# Fitting a helical minibinder to an SH3 domain-containing protein

How can a helix cover a surface where greasy and charged side chains sit side by side? Burying leucines and aromatic rings is favorable, but burying an aspartate or lysine costs it its water, and something must pay that back. This site, on an SH3 domain-containing protein from a candidate division WOR-3 bacterium, presents both kinds of chemistry. All structures and binding outcomes here are computed predictions, not measurements.

The target sequence, possibly one domain of the protein: MKLFKNGNYFSSRSRDYSWKEGKYFRYFKHGIWVLAILLMICSLFRKPDLYEKPGSKMTFAPDVKSDMKKYSLSVPLYSKPDKGSEILKSYTNVDEYFIFLERFKGQWIRVVDQDGDTGWISSYLLRFVPGR

The starting binder, 63 residues long: MSEEEELQQKLKEYEQYAEARKKAAAASGSGSGSKKDQAELDYSMLEDLRMLRMMLEKLKKAQ

Folding the sequences together gives this model.
Amino acid sequence: MKLFKNGNYFSSRSRDYSWKEGKYFRYFKHGIWVLAILLMICSLFRKPDLYEKPGSKMTFAPDVKSDMKKYSLSVPLYSKPDKGSEILKSYTNVDEYFIFLERFKGQWIRVVDQDGDTGWISSYLLRFVPGR
Amino acid sequence: MSEEEELQQKLKEYEQYAEARKKAAAASGSGSGSKKDQAELDYSMLEDLRMLRMMLEKLKKAQ
Repeated sequence: MKLFKNGNYFSSRSRDYSWKEGKYFRYFKHGIWVLAILLMICSLFRKPDLYEKPGSKMTFAPDVKSDMKKYSLSVPLYSKPDKGSEILKSYTNVDEYFIFLERFKGQWIRVVDQDGDTGWISSYLLRFVPGR
Repeated sequence: MSEEEELQQKLKEYEQYAEARKKAAAASGSGSGSKKDQAELDYSMLEDLRMLRMMLEKLKKAQ
């Protein structure tokens, strides 16, 4: 009685590995990398400062100042915390400073400029000035 | 190739794009069709550049 028929059927065939590497593993790997990058970005930018209270002074971050000058970029002041909203004014002077009023969804901050104009700017572009 | 080198390359490519866009706008003077579209692009470019540089800075400090 010489039966080798069923033993080979349970050997782990490489078809499952080939299929996974060709299609689902690629998506899984990319998703992990994208998620890790997003988490790192959120950790860097969305960390609340200890100075985050109404009335605190804010300025453009130093690297943002450099980019504004180097590439002639402006920063818009929005009427609502939404890129689809009306732009009230734009800033090209890197020495502008703002008074922090409030934050919306972590991404937007409501500020008052030196002229008394109020609006919304991305929190990614500003930083609190260390002071008191 | 390290992840720091890949990130530096992506940053360089983005900076080249930003500089080319600046030169095209200066040469044409009418490169933007809409004030809103131009401001939104400026805003996005500033955010992206800052994100790339902060990620690179973190990688350098981790070494």

The binder has two helices. The first leans on the target's Y71, while the second runs from the target's P76 and K83, across L73 and L125, to D63 and D67. Each mutant is built from the current lead, initially the starting binder, and ranked against it by predicted binding.

## 1. K36H/Y43Q

What does K36H/Y43Q do along the second helix? The mutant ranks better and becomes the current lead. K36 hydrogen-bonds to the backbone of target G84, whereas H36 bonds to the backbone of K83 and S85 and packs against G84 and I87. Q43 gives up the tyrosine's contacts with target K83, W108, S122 and L125, but keeps P76 and hydrogen-bonds to Y78. The pose shifts, bringing the first helix onto target F25 and F28 and breaking binder E47's salt bridge to K83. Neither swap can claim the gain alone.

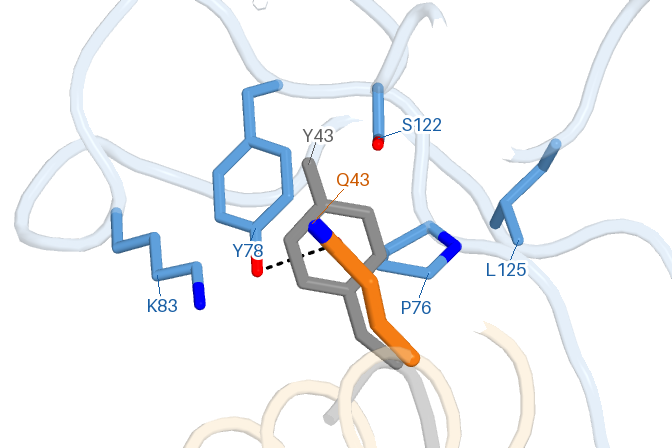
Y43Q near target P76, Y78, K83, S122 and L125, with the old side chain gray, the new one orange and target residues blue. Throughout, dashed lines are the polar contacts of just the one model drawn; the text follows the consensus of the predictions, so the two can differ.

## 2. L41V/D48Q

How does L41V/D48Q compare? It ranks about the same and is not kept. Position 41 has no steady target contact with either side chain, and Q48 loses the aspartate's touch on target K29. The first helix also leaves target F25 and F28, which suggests that those contacts contribute little.

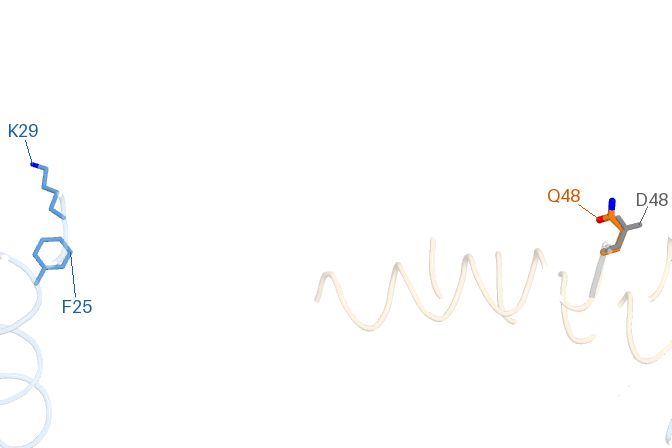
D48Q beside target F25 and K29.

## 3. A39L

What happens when A39L lengthens a side chain facing the target? The design ranks higher, and the swap is carried forward. Alanine reaches only target P76, while leucine also packs against I87 and S90. Covering this largely nonpolar patch probably outweighs the loss of a hydrogen bond from binder D42 to target S74 and of some first-helix packing.

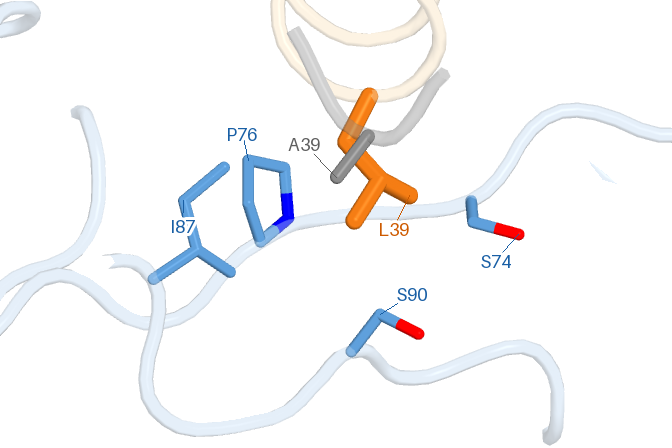
A39L among target S74, P76, I87 and S90.

## 4. Y17E/M55A

Where does Y17E/M55A place? It ranks level with the current lead, which stays. Neither position holds a steady target contact before or after, so these two large side chains appear dispensable.

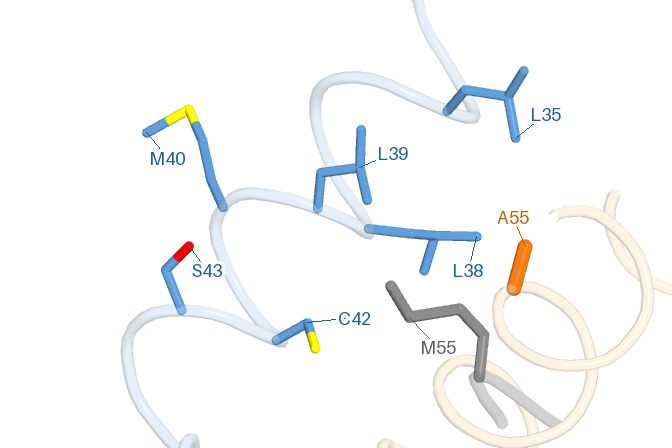
M55A near target L35, L38, L39 and M40.

## 5. R53Y

What follows from R53Y, an aromatic ring in place of a charge? The mutant ranks far worse and is dropped. R53 forms a salt bridge with target D67, which neutral tyrosine cannot reproduce. No reliable pose emerges for the mutant, so the lost charge pair is a likely explanation, although the new contacts are unknown.

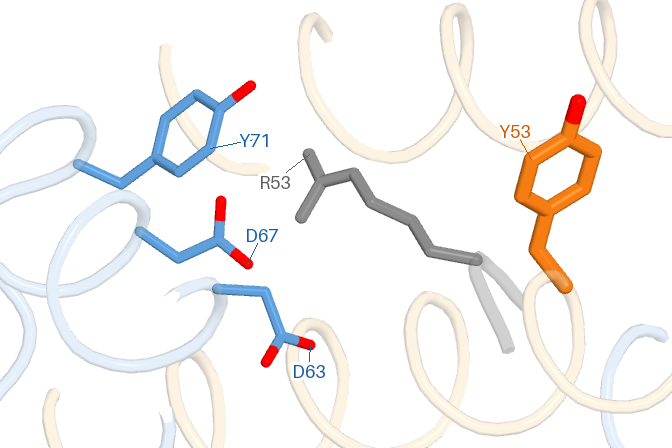
R53Y overlaid on the earlier pose, near target D63, D67 and Y71.

## 6. R21K/K22E/L52Y

How does the binder respond to R21K/K22E/L52Y? It ranks far lower, and the current lead stands. K22 donates a hydrogen bond to the backbone of target K70. Glutamate still packs against Y71 and S72 but cannot donate that bond. K21 loses the arginine's faint contact with target L73, and position 52 has no steady partner either way. The charge reversal is the natural suspect, but three swaps and a shifted pose leave the cause open.

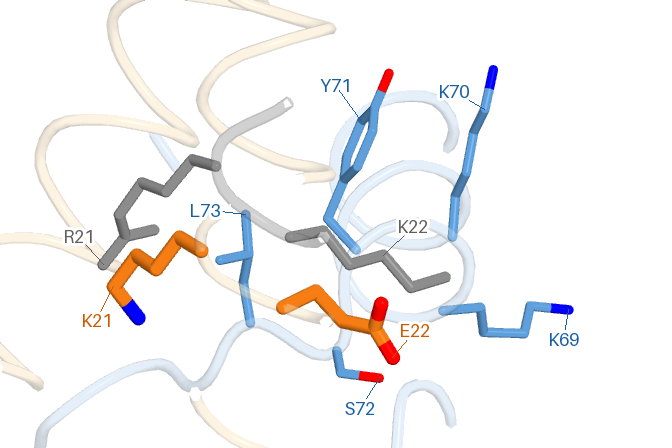
K22E and R21K beside target K69, K70, Y71, S72 and L73.

## 7. L46R

What does L46R do in the middle of the interface? This mutant ranks far worse and is set aside. L46 nestles among target V64, D67, M68 and L73, while the arginine version has no dependable pose. Despite the nearby aspartate, this mostly hydrophobic spot probably cannot accommodate a long, charged side chain.

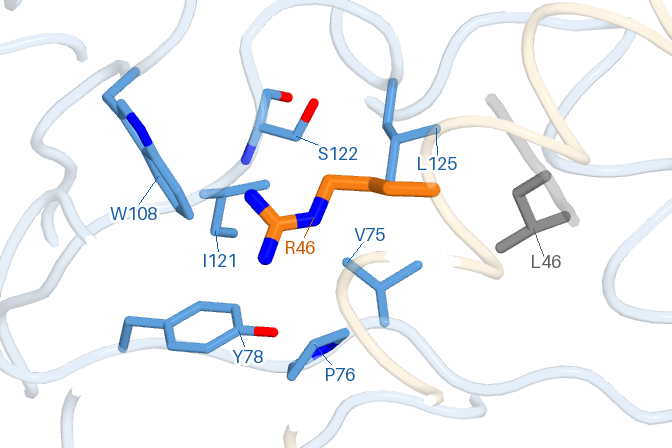
L46R overlaid on the earlier pose, with target V75, P76, Y78, W108 and L125.

## 8. E15K

How does the charge reversal E15K fare? The ranking is essentially unchanged, so E15 stays. Glutamate only grazes target Y71, whereas lysine packs against it, but the pose moves and binder Q43 loses its hydrogen bond to target Y78. The sign of the charge at position 15 seems to matter little here.

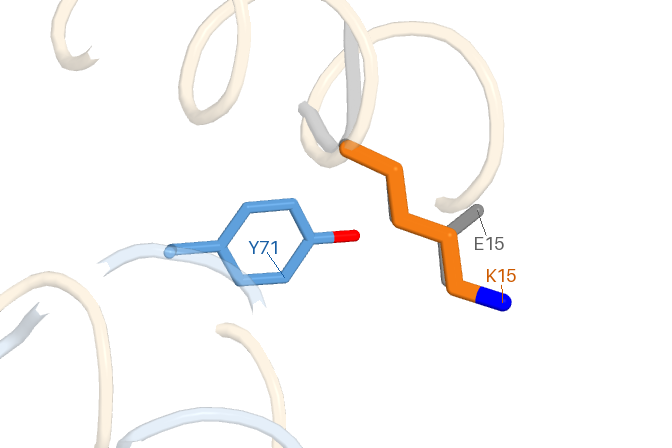
E15K beside target Y71.

## 9. Y17W/D48P

What comes of Y17W/D48P, with a swap in each helix? It ranks lower and is not adopted. Neither position contacts the target steadily, before or after, yet the pose shifts and binder Q43 and L46 lose their respective contacts with target Y78 and V64. Proline lacks the backbone NH that a helix uses for hydrogen bonding and may distort the second helix, although the tryptophan cannot be ruled out.

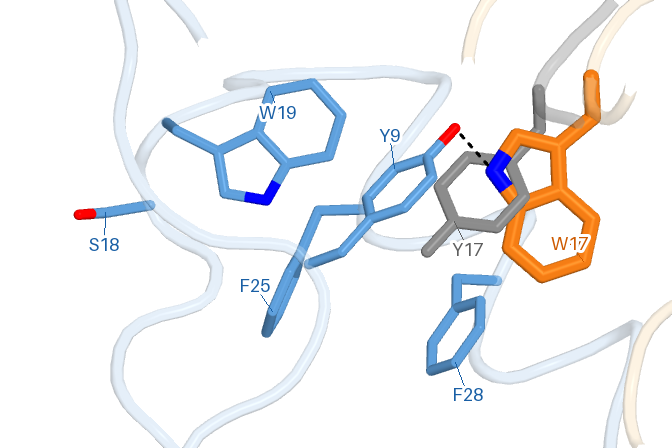
Y17W with target Y9, W19, F25 and F28.

## 10. R50H

What is the effect of R50H, next to a target aspartate? The mutant ranks better and takes over as the current lead. Arginine's salt bridge to target D63 gives way to a hydrogen bond from histidine. The bond to the backbone of target Y124 survives, and the ring adds packing against V64 and Y124, while binder R53 also settles against D63. A compact polar ring apparently fits here well enough to make up for the lost charge pair.

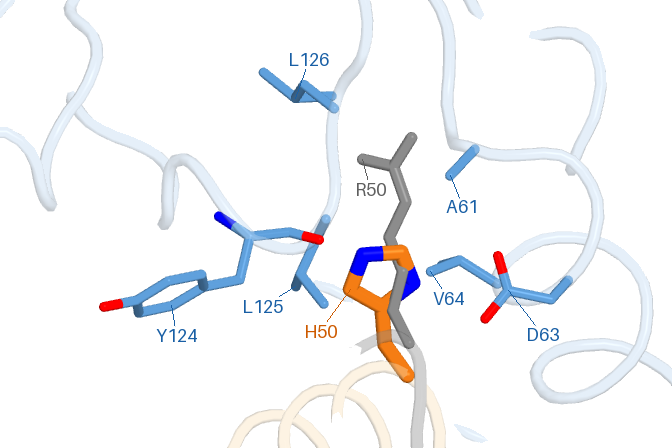
R50H among target A61, D63, V64, Y124 and L125.

## 11. E40V/M45L

How do the two branched hydrophobic residues of E40V/M45L perform? Together they rank higher, and both are kept. E40 only brushes target Y78, K83 and G84, whereas valine packs against Y78 and K83. Leucine retains methionine's contact with target L73. In the shifted pose, binder H36 bonds to the backbone of target K83 again and L46 reaches L125, while positions 51, 52 and 55 lose contacts. Closer nonpolar packing may explain the gain, but neither swap is tested alone.

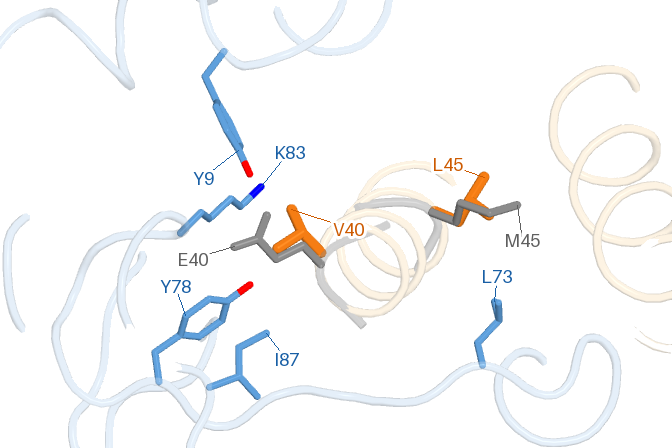
E40V and M45L with target L73, Y78, K83 and I87.

## 12. H36L/V40I/A62E

Where does H36L/V40I/A62E land? It ranks worse, leaving the current lead in place. Leucine keeps histidine's packing on target I87 but cannot make its hydrogen bonds to the backbone of K83 and S85. I40, though larger than valine, only skims target Y78, K83 and I87, and position 62 remains out of contact. The pose shifts and binder L39 leaves target P76. The lost hydrogen bonds and looser packing may both contribute.

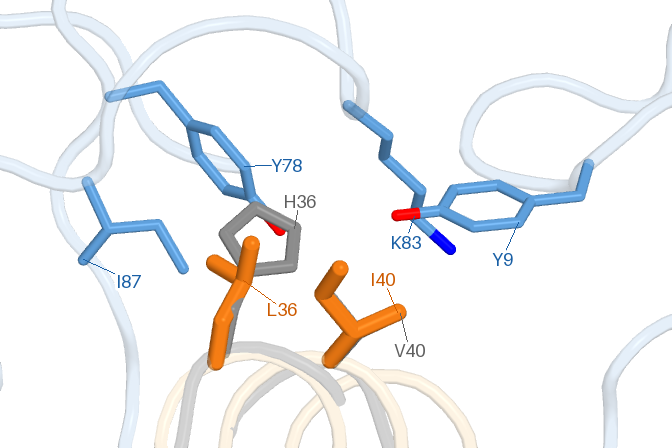
H36L and V40I near target Y78, K83 and I87.

## 13. E15M/Q43N

What does E15M/Q43N change? The ranking barely moves, and neither swap is retained. Methionine packs on target Y71 as glutamate does. The shorter N43 keeps target P76 and the hydrogen bond to Y78, but no longer packs against Y78 or S122. Elsewhere, binder S44 gains a bond to target K83 as H36 loses one, so the gains and losses may cancel.

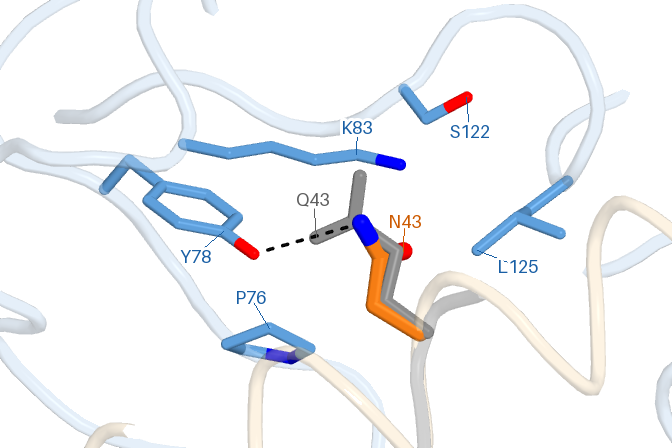
Q43N beside target P76, Y78, K83 and S122.

## 14. R53L

How does the aliphatic swap R53L turn out? It ranks far lower and is discarded. In the current lead, R53 packs against target D63 and pairs with D67, and with leucine the pose becomes uncertain. Since tyrosine fares similarly, this acidic patch probably calls for a positive charge that neither replacement supplies.

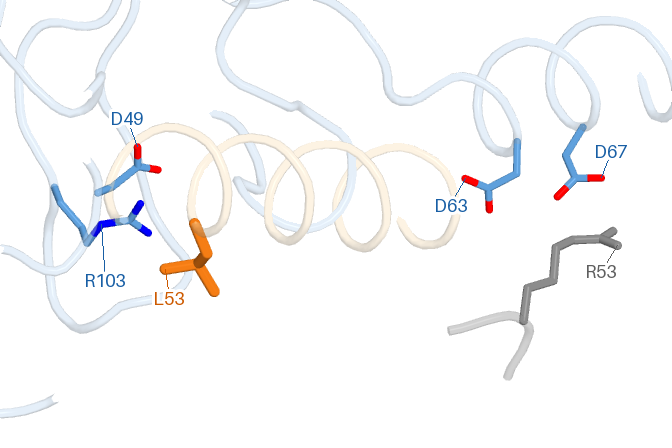
R53L overlaid on the earlier pose, with target D49, D63, D67 and R103.

## 15. Y14K

What happens with Y14K in the first helix? The mutant ranks on a par with the current lead and is not carried forward. The pose shifts, but neither tyrosine nor lysine has a steady target partner, consistent with a position that needs no aromatic ring.

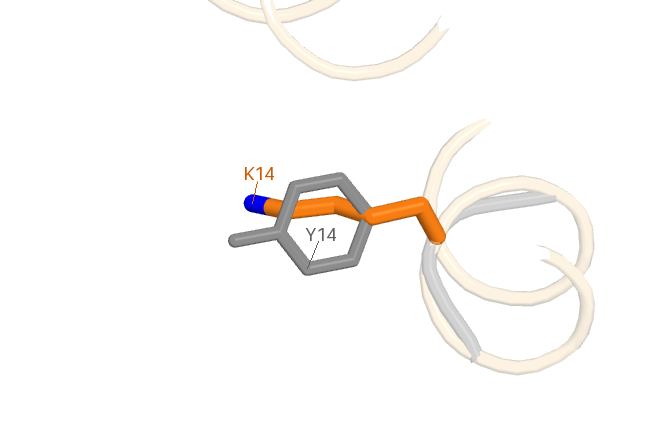
Y14K, with no target residue close enough to be drawn.

## 16. Y14R/E15D/S44A

How does Y14R/E15D/S44A measure up? It ranks worse, so the current lead remains. Position 14 still makes no steady contact, and alanine loses serine's light touch on target K83. D15 keeps the packing on target Y71 and adds a hydrogen bond to it, but in the shifted pose its carboxylate lies close to target D67. That repulsion is a plausible cause, though the other swaps may contribute.

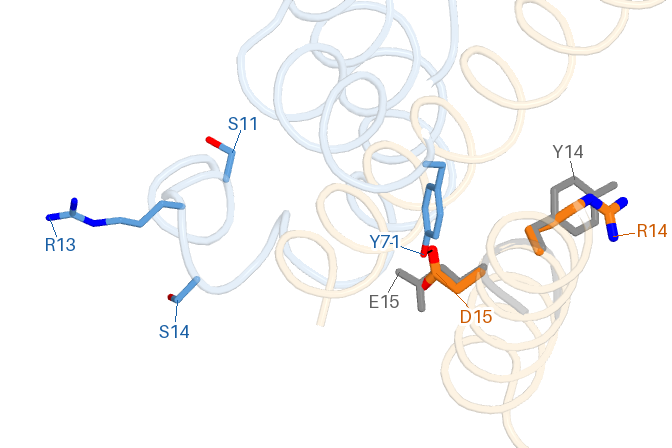
E15D and Y14R with target S11, R13, S14 and Y71.

## 17. E6M/E15Q/A25R

What does E6M/E15Q/A25R bring to the first helix? The mutant ranks better and becomes the current lead. Position 6 has no steady contact either way, Q15 packs on target Y71 as glutamate does, and R25 just reaches target S72, which alanine does not. The pose shifts, but these contacts do not explain the gain or single out a swap.

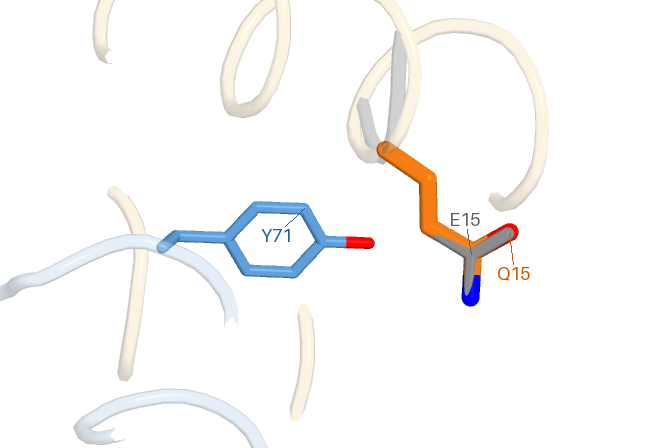
E15Q beside target Y71.

## 18. S44D/M51N

What is the result of S44D/M51N? It ranks about the same and is not kept. D44 turns a faint contact with target K83 into a salt bridge, while position 51 trades a slight touch on target Y9 for one on Y124. An exposed charge pair competes with water, which may be why the new bridge brings no evident benefit.

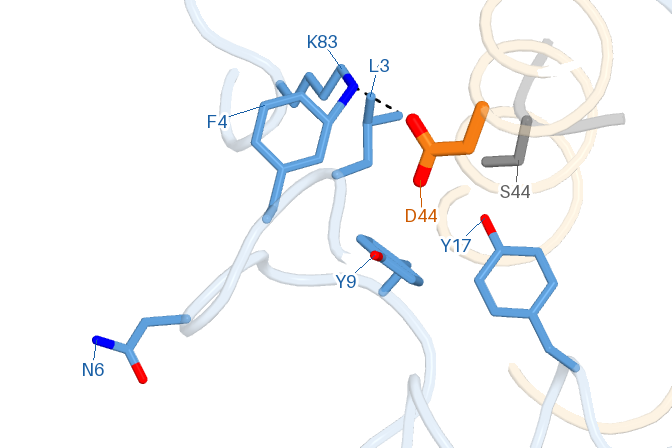
S44D with target F4, N6, Y9 and K83.

## The resulting design

The best design is mutant 17, which carries E6M/E15Q/A25R/K36H/A39L/E40V/Y43Q/M45L/R50H. It ranks far better than the starting binder, and its interface is predicted with confidence.

Its sequence: MSEEEMLQQKLKEYQQYAEARKKARAASGSGSGSKHDQLVLDQSLLEDLHMLRMMLEKLKKAQ

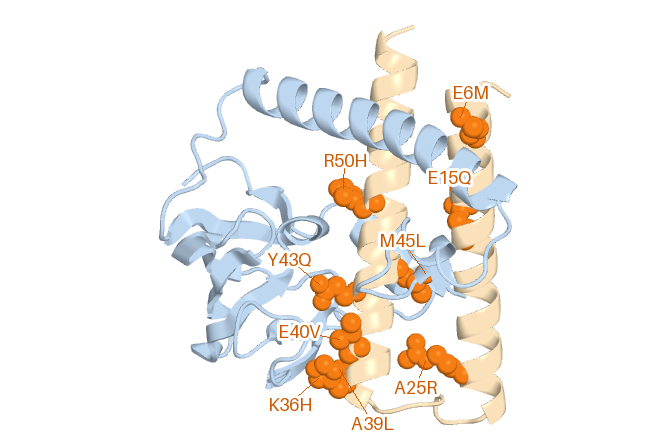
The final complex, with the target pale blue, the binder pale orange and side chains that differ from the start as orange spheres.

## What this target wants

The predictions favor a second helix with a hydrophobic middle and well-placed polar groups on either side. Binder L46 sits against target M68, L73 and L125, flanked by L45 on L73 and L49 on Y71. Leucine at 39 covers target I87 and S90 and is preferred to alanine, while V40, adopted together with L45, rests on Y78.

At the target's acidic patch, the predictions favor arginine at binder position 53 for D67 and histidine at 50 for D63 and the Y124 backbone. Toward the other end, the favored designs have H36 bonding to the backbone of target K83 and S85, and an amide at 43 bonding to Y78. Binder D42 bonds to target S74 and E47 to K83 and S122, though neither is tested by a swap. On the first helix, K22 bonds to the backbone of target K70, and position 15 accepts several long side chains against Y71.

The clearest things to avoid are arginine at binder position 46 and tyrosine or leucine at 53. Evidence from combined swaps also argues, less firmly, against glutamate at 22, aspartate at 15, leucine at 36 and proline at 48.